Scientist: The target is an RNA polymerase sigma factor 70 region 4 type 2 domain-containing protein from Chromobacteriaceae: MKLEQFNHVADLIGLKKQSREAVWLMEIDGMTGYAAAKQLDISESTVSRAHARFRRAIKELNAMASHLPLETR

The starting nanobody, numbered sequentially along its chain, is: EVQLVESGGGVVQPGGSLRLSCAASGFAISESLMYWYRQAAGIERELIARIGPFGVAYYVDSVKGRFTISRDNSENTMYLQMNSLRAEDTGLYYCAKLKRSPNGDEPDLIWGQGTLVTVSS

Predicted structure:
Amino acid sequence: MKLEQFNHVADLIGLKKQSREAVWLMEIDGMTGYAAAKQLDISESTVSRAHARFRRAIKELNAMASHLPLETR
Amino acid sequence: EVQLVESGGGVVQPGGSLRLSCAASGFAISESLMYWYRQAAGIERELIARIGPFGVAYYVDSVKGRFTISRDNSENTMYLQMNSLRAEDTGLYYCAKLKRSPNGDEPDLIWGQGTLVTVSS
């Protein structure tokens, strides 16, 4: 995932800078939520919630692209 | 190949200022967690500051308010502005890039060669 695509999804769901950095490190650098929380000095629960929101947004966007409405007439 | 080159070190009087640069190649600085460490004689390297891909900065207490980490993504360069320098700030200053984060507390880092800062009257 490119930084631009990541930022578009992160903006859509309103990730603030700290949570956004944690999610980026997890998705791109493969960092665990624990390690990301330690590196950014934020709680693991904050990281976990942000990551879950991001993954849900990705899932919803993928589902929408696959099931776009077709005209039935 | 990832490379990090520090510059801007020198000799300065107490209370003085220096700006260190870390020129990066082989990766985009905007996509990585970046660090400044320092090492005084006879001591292990210590973290002094880090900056994330979205500009969130962290400082250890001993430099907070005196040092500022920043970056210029267009030049692929990280900076450390050091103000109000003290004798205890003397040491070899390293920039580093996150290589891989294992499941531990310690990051796995790629290091530069270091630039020497001497604070002496």

Colleague: All structures and changes in binding here are computed predictions, not laboratory measurements.

Scientist: What happens with V56K in the nanobody's CDR2 and S101W in CDR3?

Colleague: They bring a predicted loss. Val56 rests against the target's Lys17, Gln18 and Glu21, while Ser101 has no steady partner. A lysine near Lys17 might be repelled, or tryptophan might be too bulky, but this design cannot be placed reliably, so the cause stays open.

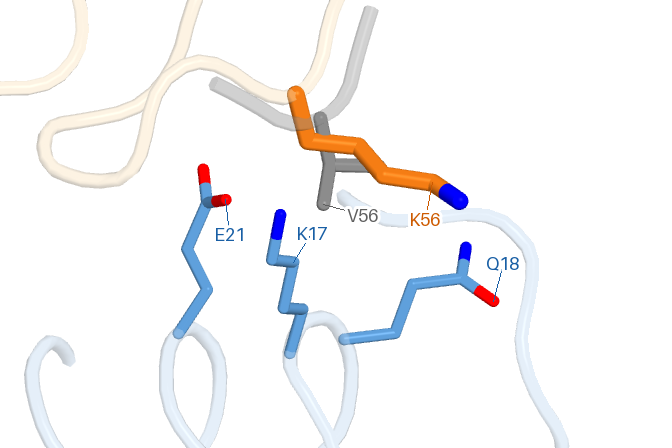
V56K beside target Lys17, Gln18 and Glu21, with the old side chain gray, the new one orange and target residues blue. Here and below, any dashes link polar atoms that lie close in one sampled model; the discussion ignores those that don't recur across predictions.

Scientist: What about F54Q in CDR2 with D105N in CDR3?

Colleague: Predicted binding hardly changes. Phe54 lies against target Leu3, Phe6, Arg20, Glu21 and Trp24. Glutamine gives up the hydrophobic partners but hydrogen-bonds to target Asn7, which may compensate. Asn105 touches target Tyr34 just as aspartate does.

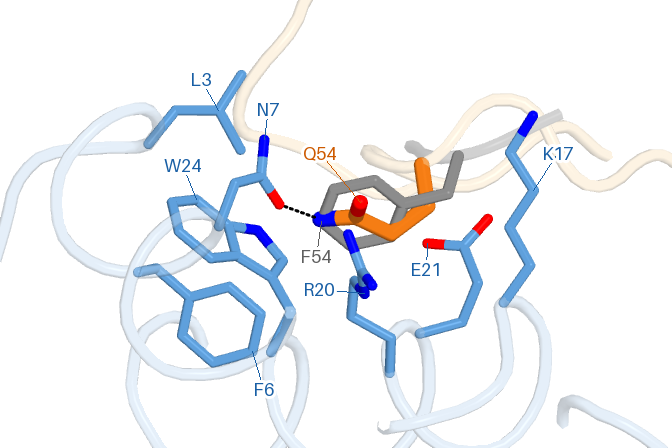
F54Q among target Leu3, Phe6, Asn7, Arg20, Glu21 and Trp24.

Scientist: And V56T with S101G?

Colleague: The prediction stays level. Thr56 trades valine's packing for another hydrogen bond to target Glu21, and both Gly101 and the binder's Asn103 bond to the backbone of target Asp29. The starting sequence remains the working design.

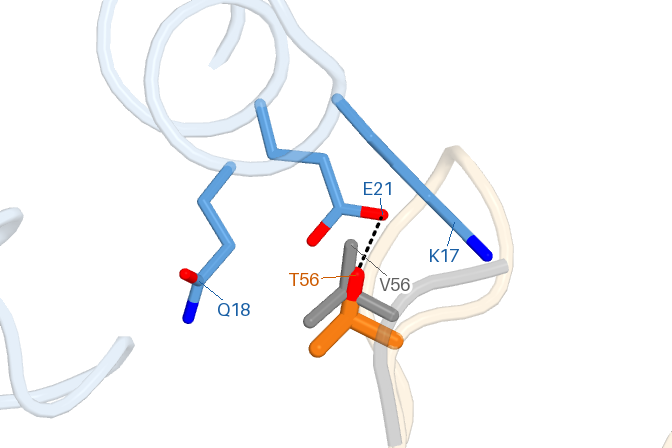
V56T with target Lys17, Gln18 and Glu21.

Scientist: How does D105S do alone?

Colleague: There is no clear predicted gain or loss. Position 105 leaves target Tyr34 for Lys38, and its backbone bonds to Gln39. Elsewhere, the binder's Tyr58 meets target Asp41, while its Glu31 lets go of target Trp24, so the changes may cancel.

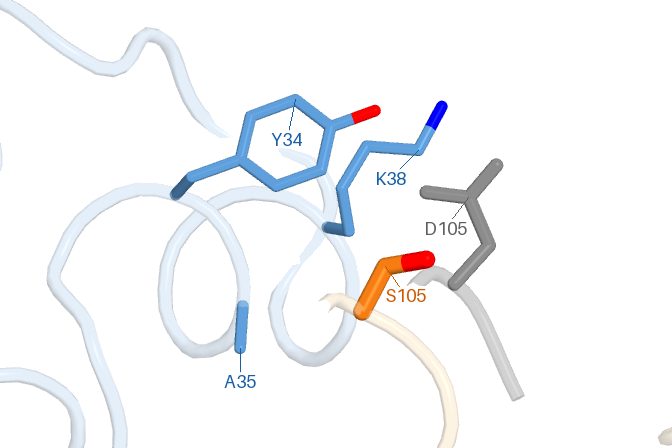
D105S near target Tyr34, Ala35 and Lys38.

Scientist: What does F54D do?

Colleague: It causes a predicted loss, with no dependable bound arrangement. A short, charged aspartate probably cannot cover the hydrophobic patch under Phe54, and target Glu21 may repel it. Glutamine, longer and neutral, would avoid that repulsion.

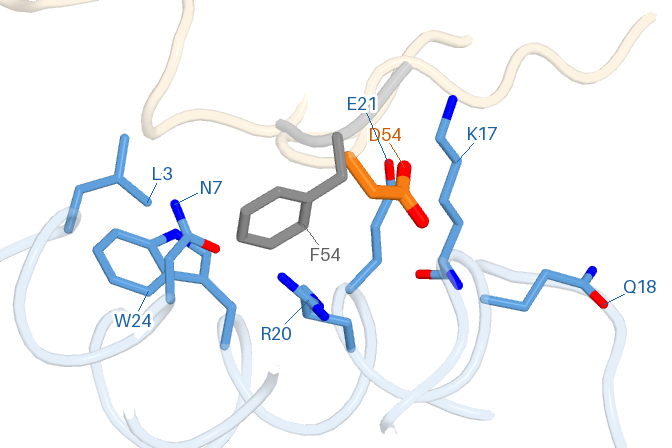
F54D laid onto the earlier design's pose, near target Leu3, Arg20, Glu21 and Trp24.

Scientist: Suppose P53V in CDR2 is paired with S101G?

Colleague: That is a predicted gain, and it becomes the working design. Val53 keeps proline's contact with target Trp24 and replaces packing against Glu21 with a backbone hydrogen bond, plausibly through the amide hydrogen that proline lacks. The binder's Val56 loses its own bond to Glu21. Gly101 again bonds to target Asp29, backbone to backbone. Neither mutation appears alone, so the credit belongs to the pair.

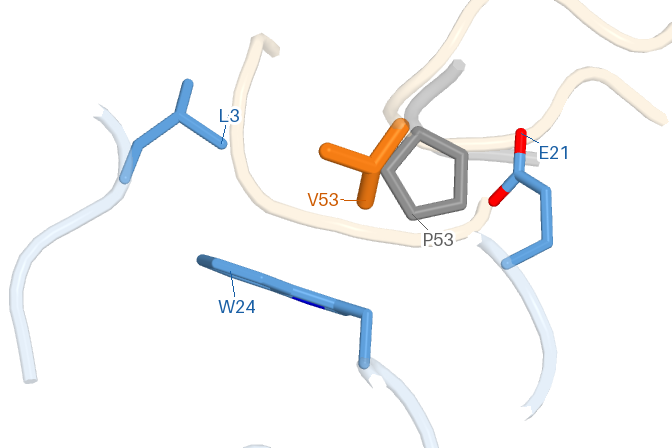
P53V beside target Leu3, Glu21 and Trp24.

Scientist: On that background, what about V56T alone?

Colleague: It makes little predicted difference and is not kept. Threonine stays against target Glu21 and gains a backbone hydrogen bond to it, but loses valine's contact with Lys17, apparently an even trade.

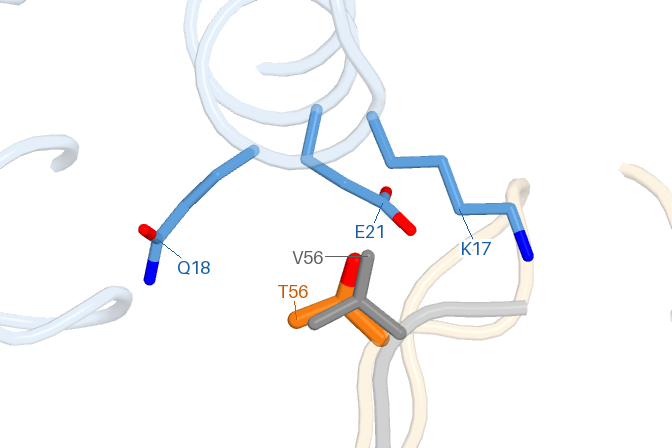
V56T next to target Lys17, Gln18 and Glu21.

Scientist: What comes of L33W in CDR1 with G101A?

Colleague: A large predicted gain, and both mutations enter the working design. Leu33 touches target Leu25 and Gln39. Tryptophan keeps those, reaches Leu40 and Glu21, and hydrogen-bonds to Glu21. Its broad ring and indole NH seem suited to a hydrophobic surface with an acid at its edge. Ala101 only grazes target Asp29, where glycine makes a backbone bond, and the binder's Arg100 loses contact there too. The contacts point to Trp33, though this design does not separate the mutations.

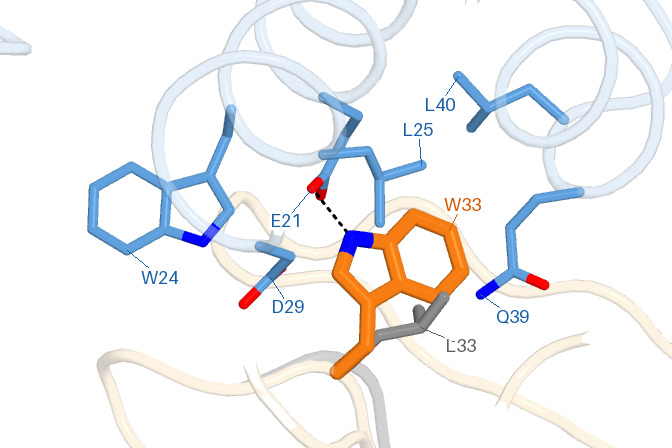
L33W among target Glu21, Leu25, Gln39 and Leu40.

Scientist: How about E31D in CDR1 together with V56T?

Colleague: The pair gives a predicted loss. Glu31 leans on target Leu3 and Trp24, which the shorter aspartate scarcely reaches. Thr56 bonds to target Glu21 but leaves Lys17 and Gln18, while the binder's Tyr58 picks up target Leu40. Since V56T alone is neutral on the previous background, the shortening at 31 is the likelier cause.

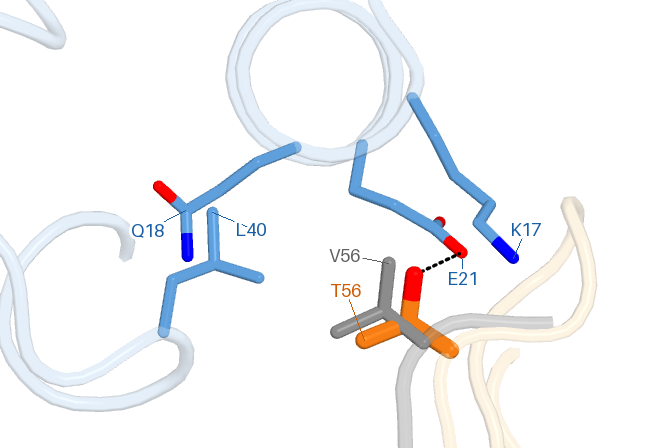
V56T with target Lys17, Gln18, Glu21 and Leu40.

Scientist: And W33S?

Colleague: The predicted loss is large. Serine finds a hydrogen bond to target Asp29 but gives up all of tryptophan's contacts with Glu21, Leu25, Gln39 and Leu40. The binder's Glu31 and Pro102 also come away from target Trp24 and Met31, respectively. As a single mutation, this shows how much the working design depends on Trp33.

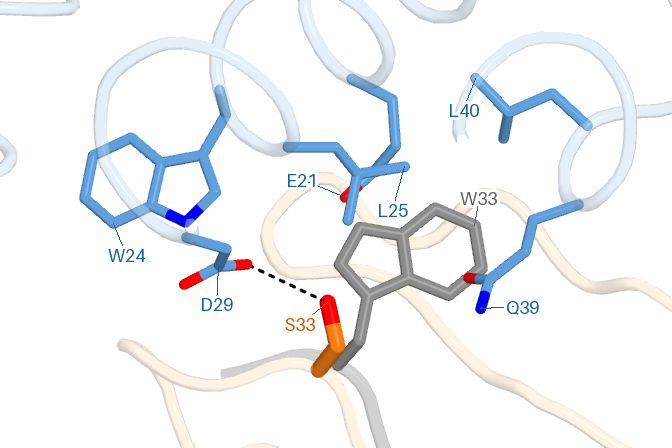
W33S near target Glu21, Leu25, Asp29, Gln39 and Leu40.

Scientist: What do P102I and D105M do in CDR3?

Colleague: They leave predicted binding about where it is, so neither is kept. Pro102 touches target Gly30 and Met31, and Asp105 touches Tyr34, whereas neither replacement holds a lasting contact. The loop may compensate, since its Arg100 now meets target Ile28 and Asp29, and its Pro107 settles against Met31.

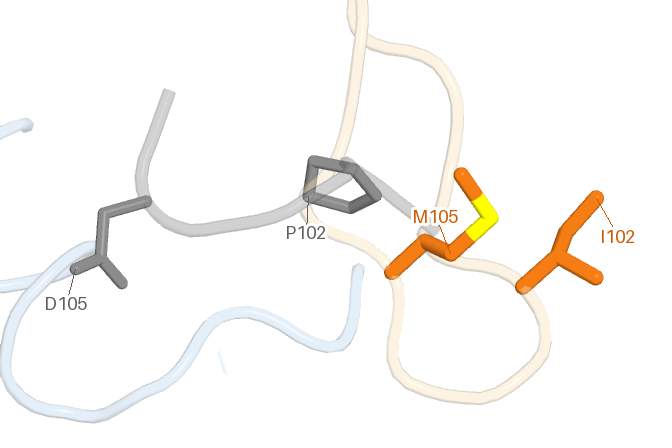
P102I and D105M, with the old binder laid onto the new pose and no target residue close enough to draw.

Scientist: What about R50S in CDR2?

Colleague: That comes out as a predicted loss. Arg50 lies against target Gln39 and hydrogen-bonds to its backbone, and serine is probably too short to do either. The binder's Glu31 and Pro102 also lose packing, and a new salt bridge from its Arg100 to target Asp29 does not appear to cover the cost.

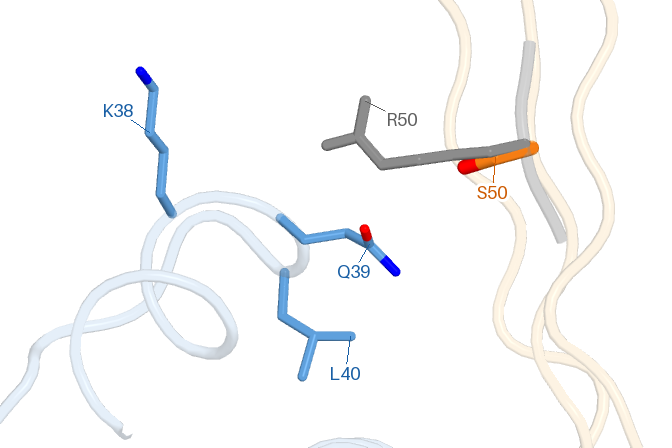
R50S beside target Lys38, Gln39 and Leu40.

Scientist: And W33R, with P107M in CDR3?

Colleague: A large loss is predicted. Arginine forms a salt bridge with target Glu21 and hydrogen bonds with Gln39, but tryptophan's packing is gone, and the binder's Arg50, Val56 and Pro102 lose contacts too. Pro107 only brushes target Met31, and methionine finds no stable partner. Position 33 is the likelier cause, suggesting that polar bonds cannot replace the ring's coverage.

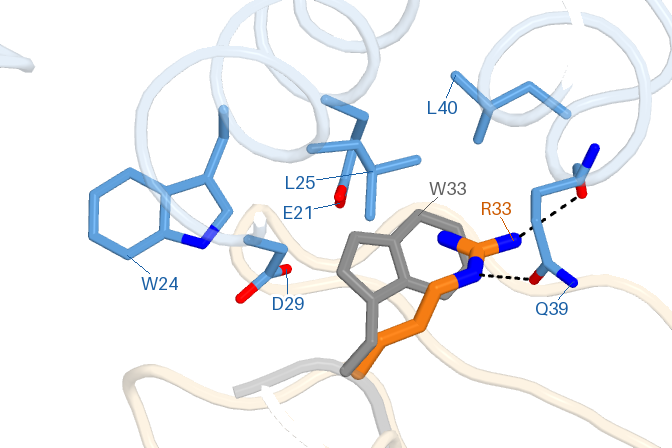
W33R among target Glu21, Leu25, Gln39 and Leu40.

Scientist: How does Y35L in CDR1 fare with F54N?

Colleague: It shows a large predicted loss, and the model cannot settle on a placement. Tyr35 presses against target Gln39 and hydrogen-bonds to it, a bond leucine's side chain cannot make. Asparagine would also cover less of the target's Leu3, Phe6 and Trp24 than Phe54 does. Either or both could be responsible.

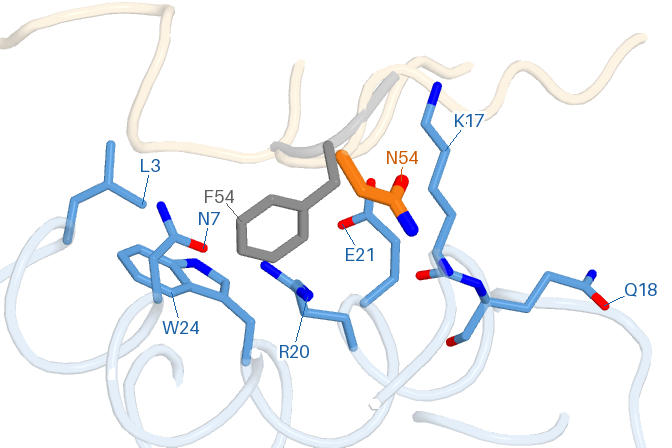
F54N laid onto the earlier design's pose, beside target Leu3, Asn7, Glu21 and Trp24.

Scientist: What if those positions take Y35H and F54D?

Colleague: Again the predicted loss is large, with no trustworthy complex to inspect. F54D is already unfavorable alone in the starting design, and histidine may fall short of tyrosine's reach to target Gln39, but its share is unknown.

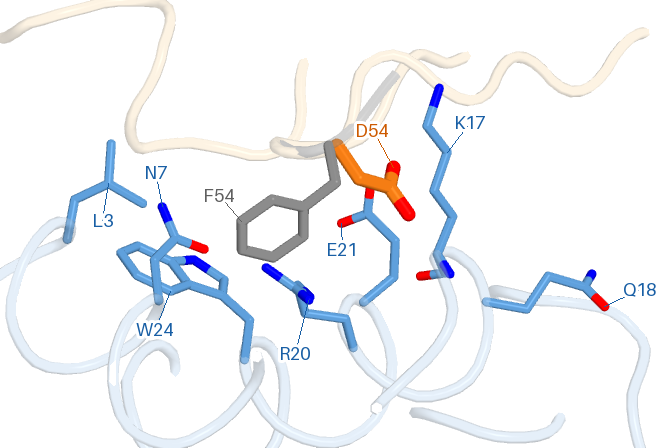
F54D overlaid on the earlier design's pose, with target Leu3, Arg20, Glu21 and Trp24.

Scientist: What does G104M do in CDR3?

Colleague: It yields a predicted gain and joins the working design. Glycine hardly meets target Thr32, whereas methionine rests against Met31 and forms backbone-to-backbone hydrogen bonds with Gly30 and Thr32. The binder's Arg100 gains packing against target Ile28 and Asp29, plus a salt bridge to Asp29, although Pro102 and Asp105 lose their packing against target Met31 and Tyr34. Replacing flexible glycine with a hydrophobic side chain may steady CDR3 along this target loop.

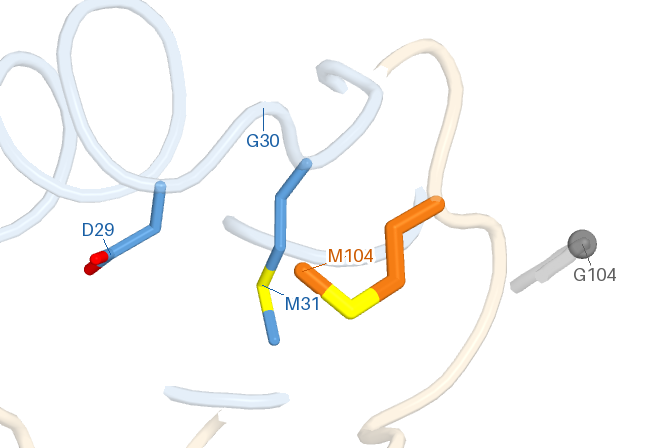
G104M near target Asp29, Gly30 and Met31, with the old binder laid onto the new pose.

Scientist: Which design is best overall?

Colleague: That one, with a large predicted gain over the start. It carries L33W, P53V, S101A and G104M: EVQLVESGGGVVQPGGSLRLSCAASGFAISESWMYWYRQAAGIERELIARIGVFGVAYYVDSVKGRFTISRDNSENTMYLQMNSLRAEDTGLYYCAKLKRAPNMDEPDLIWGQGTLVTVSS

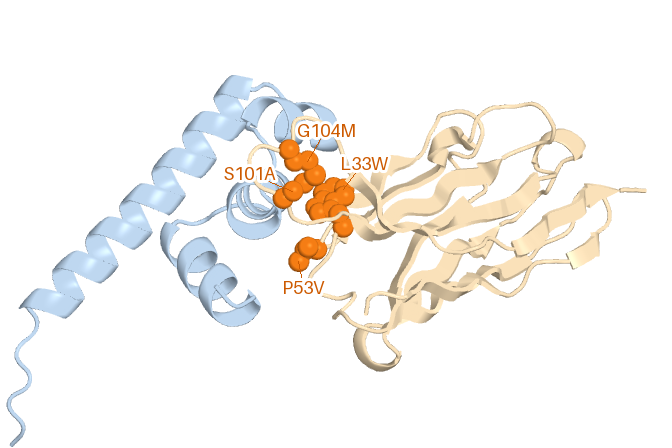
The whole final complex, with the target pale blue, the binder pale orange and side chains that differ from the start as orange spheres.

Scientist: So what does this target want from a binder?

Colleague: Above all, the predictions favor tryptophan at binder position 33, covering the target's helical residues Leu25, Gln39 and Leu40 while bonding to Glu21. Beside it, they favor long hydrogen-bonding side chains reaching target Gln39, namely Arg50 and, less certainly, Tyr35. In CDR2, the backbone of Val53, Phe54 and Gly55 bonds to target Glu21, while Phe54 covers Leu3, Phe6 and Trp24. Glutamine appears tolerable at 54, as does threonine at 56. In CDR3, the predictions favor backbone pairing with the target from Asp29 to Thr32, with methionine at 104 and probably a small residue at 101. Positions 102 and 105 are more permissive.

They disfavor serine at 33 or 50 and aspartate at 54. With less certainty, because these come in pairs, they also argue against Asp31, Arg33, Leu35, His35, Asn54, Lys56 and Trp101 in the binder. Trading packing for an extra side-chain hydrogen bond generally brings no predicted gain here.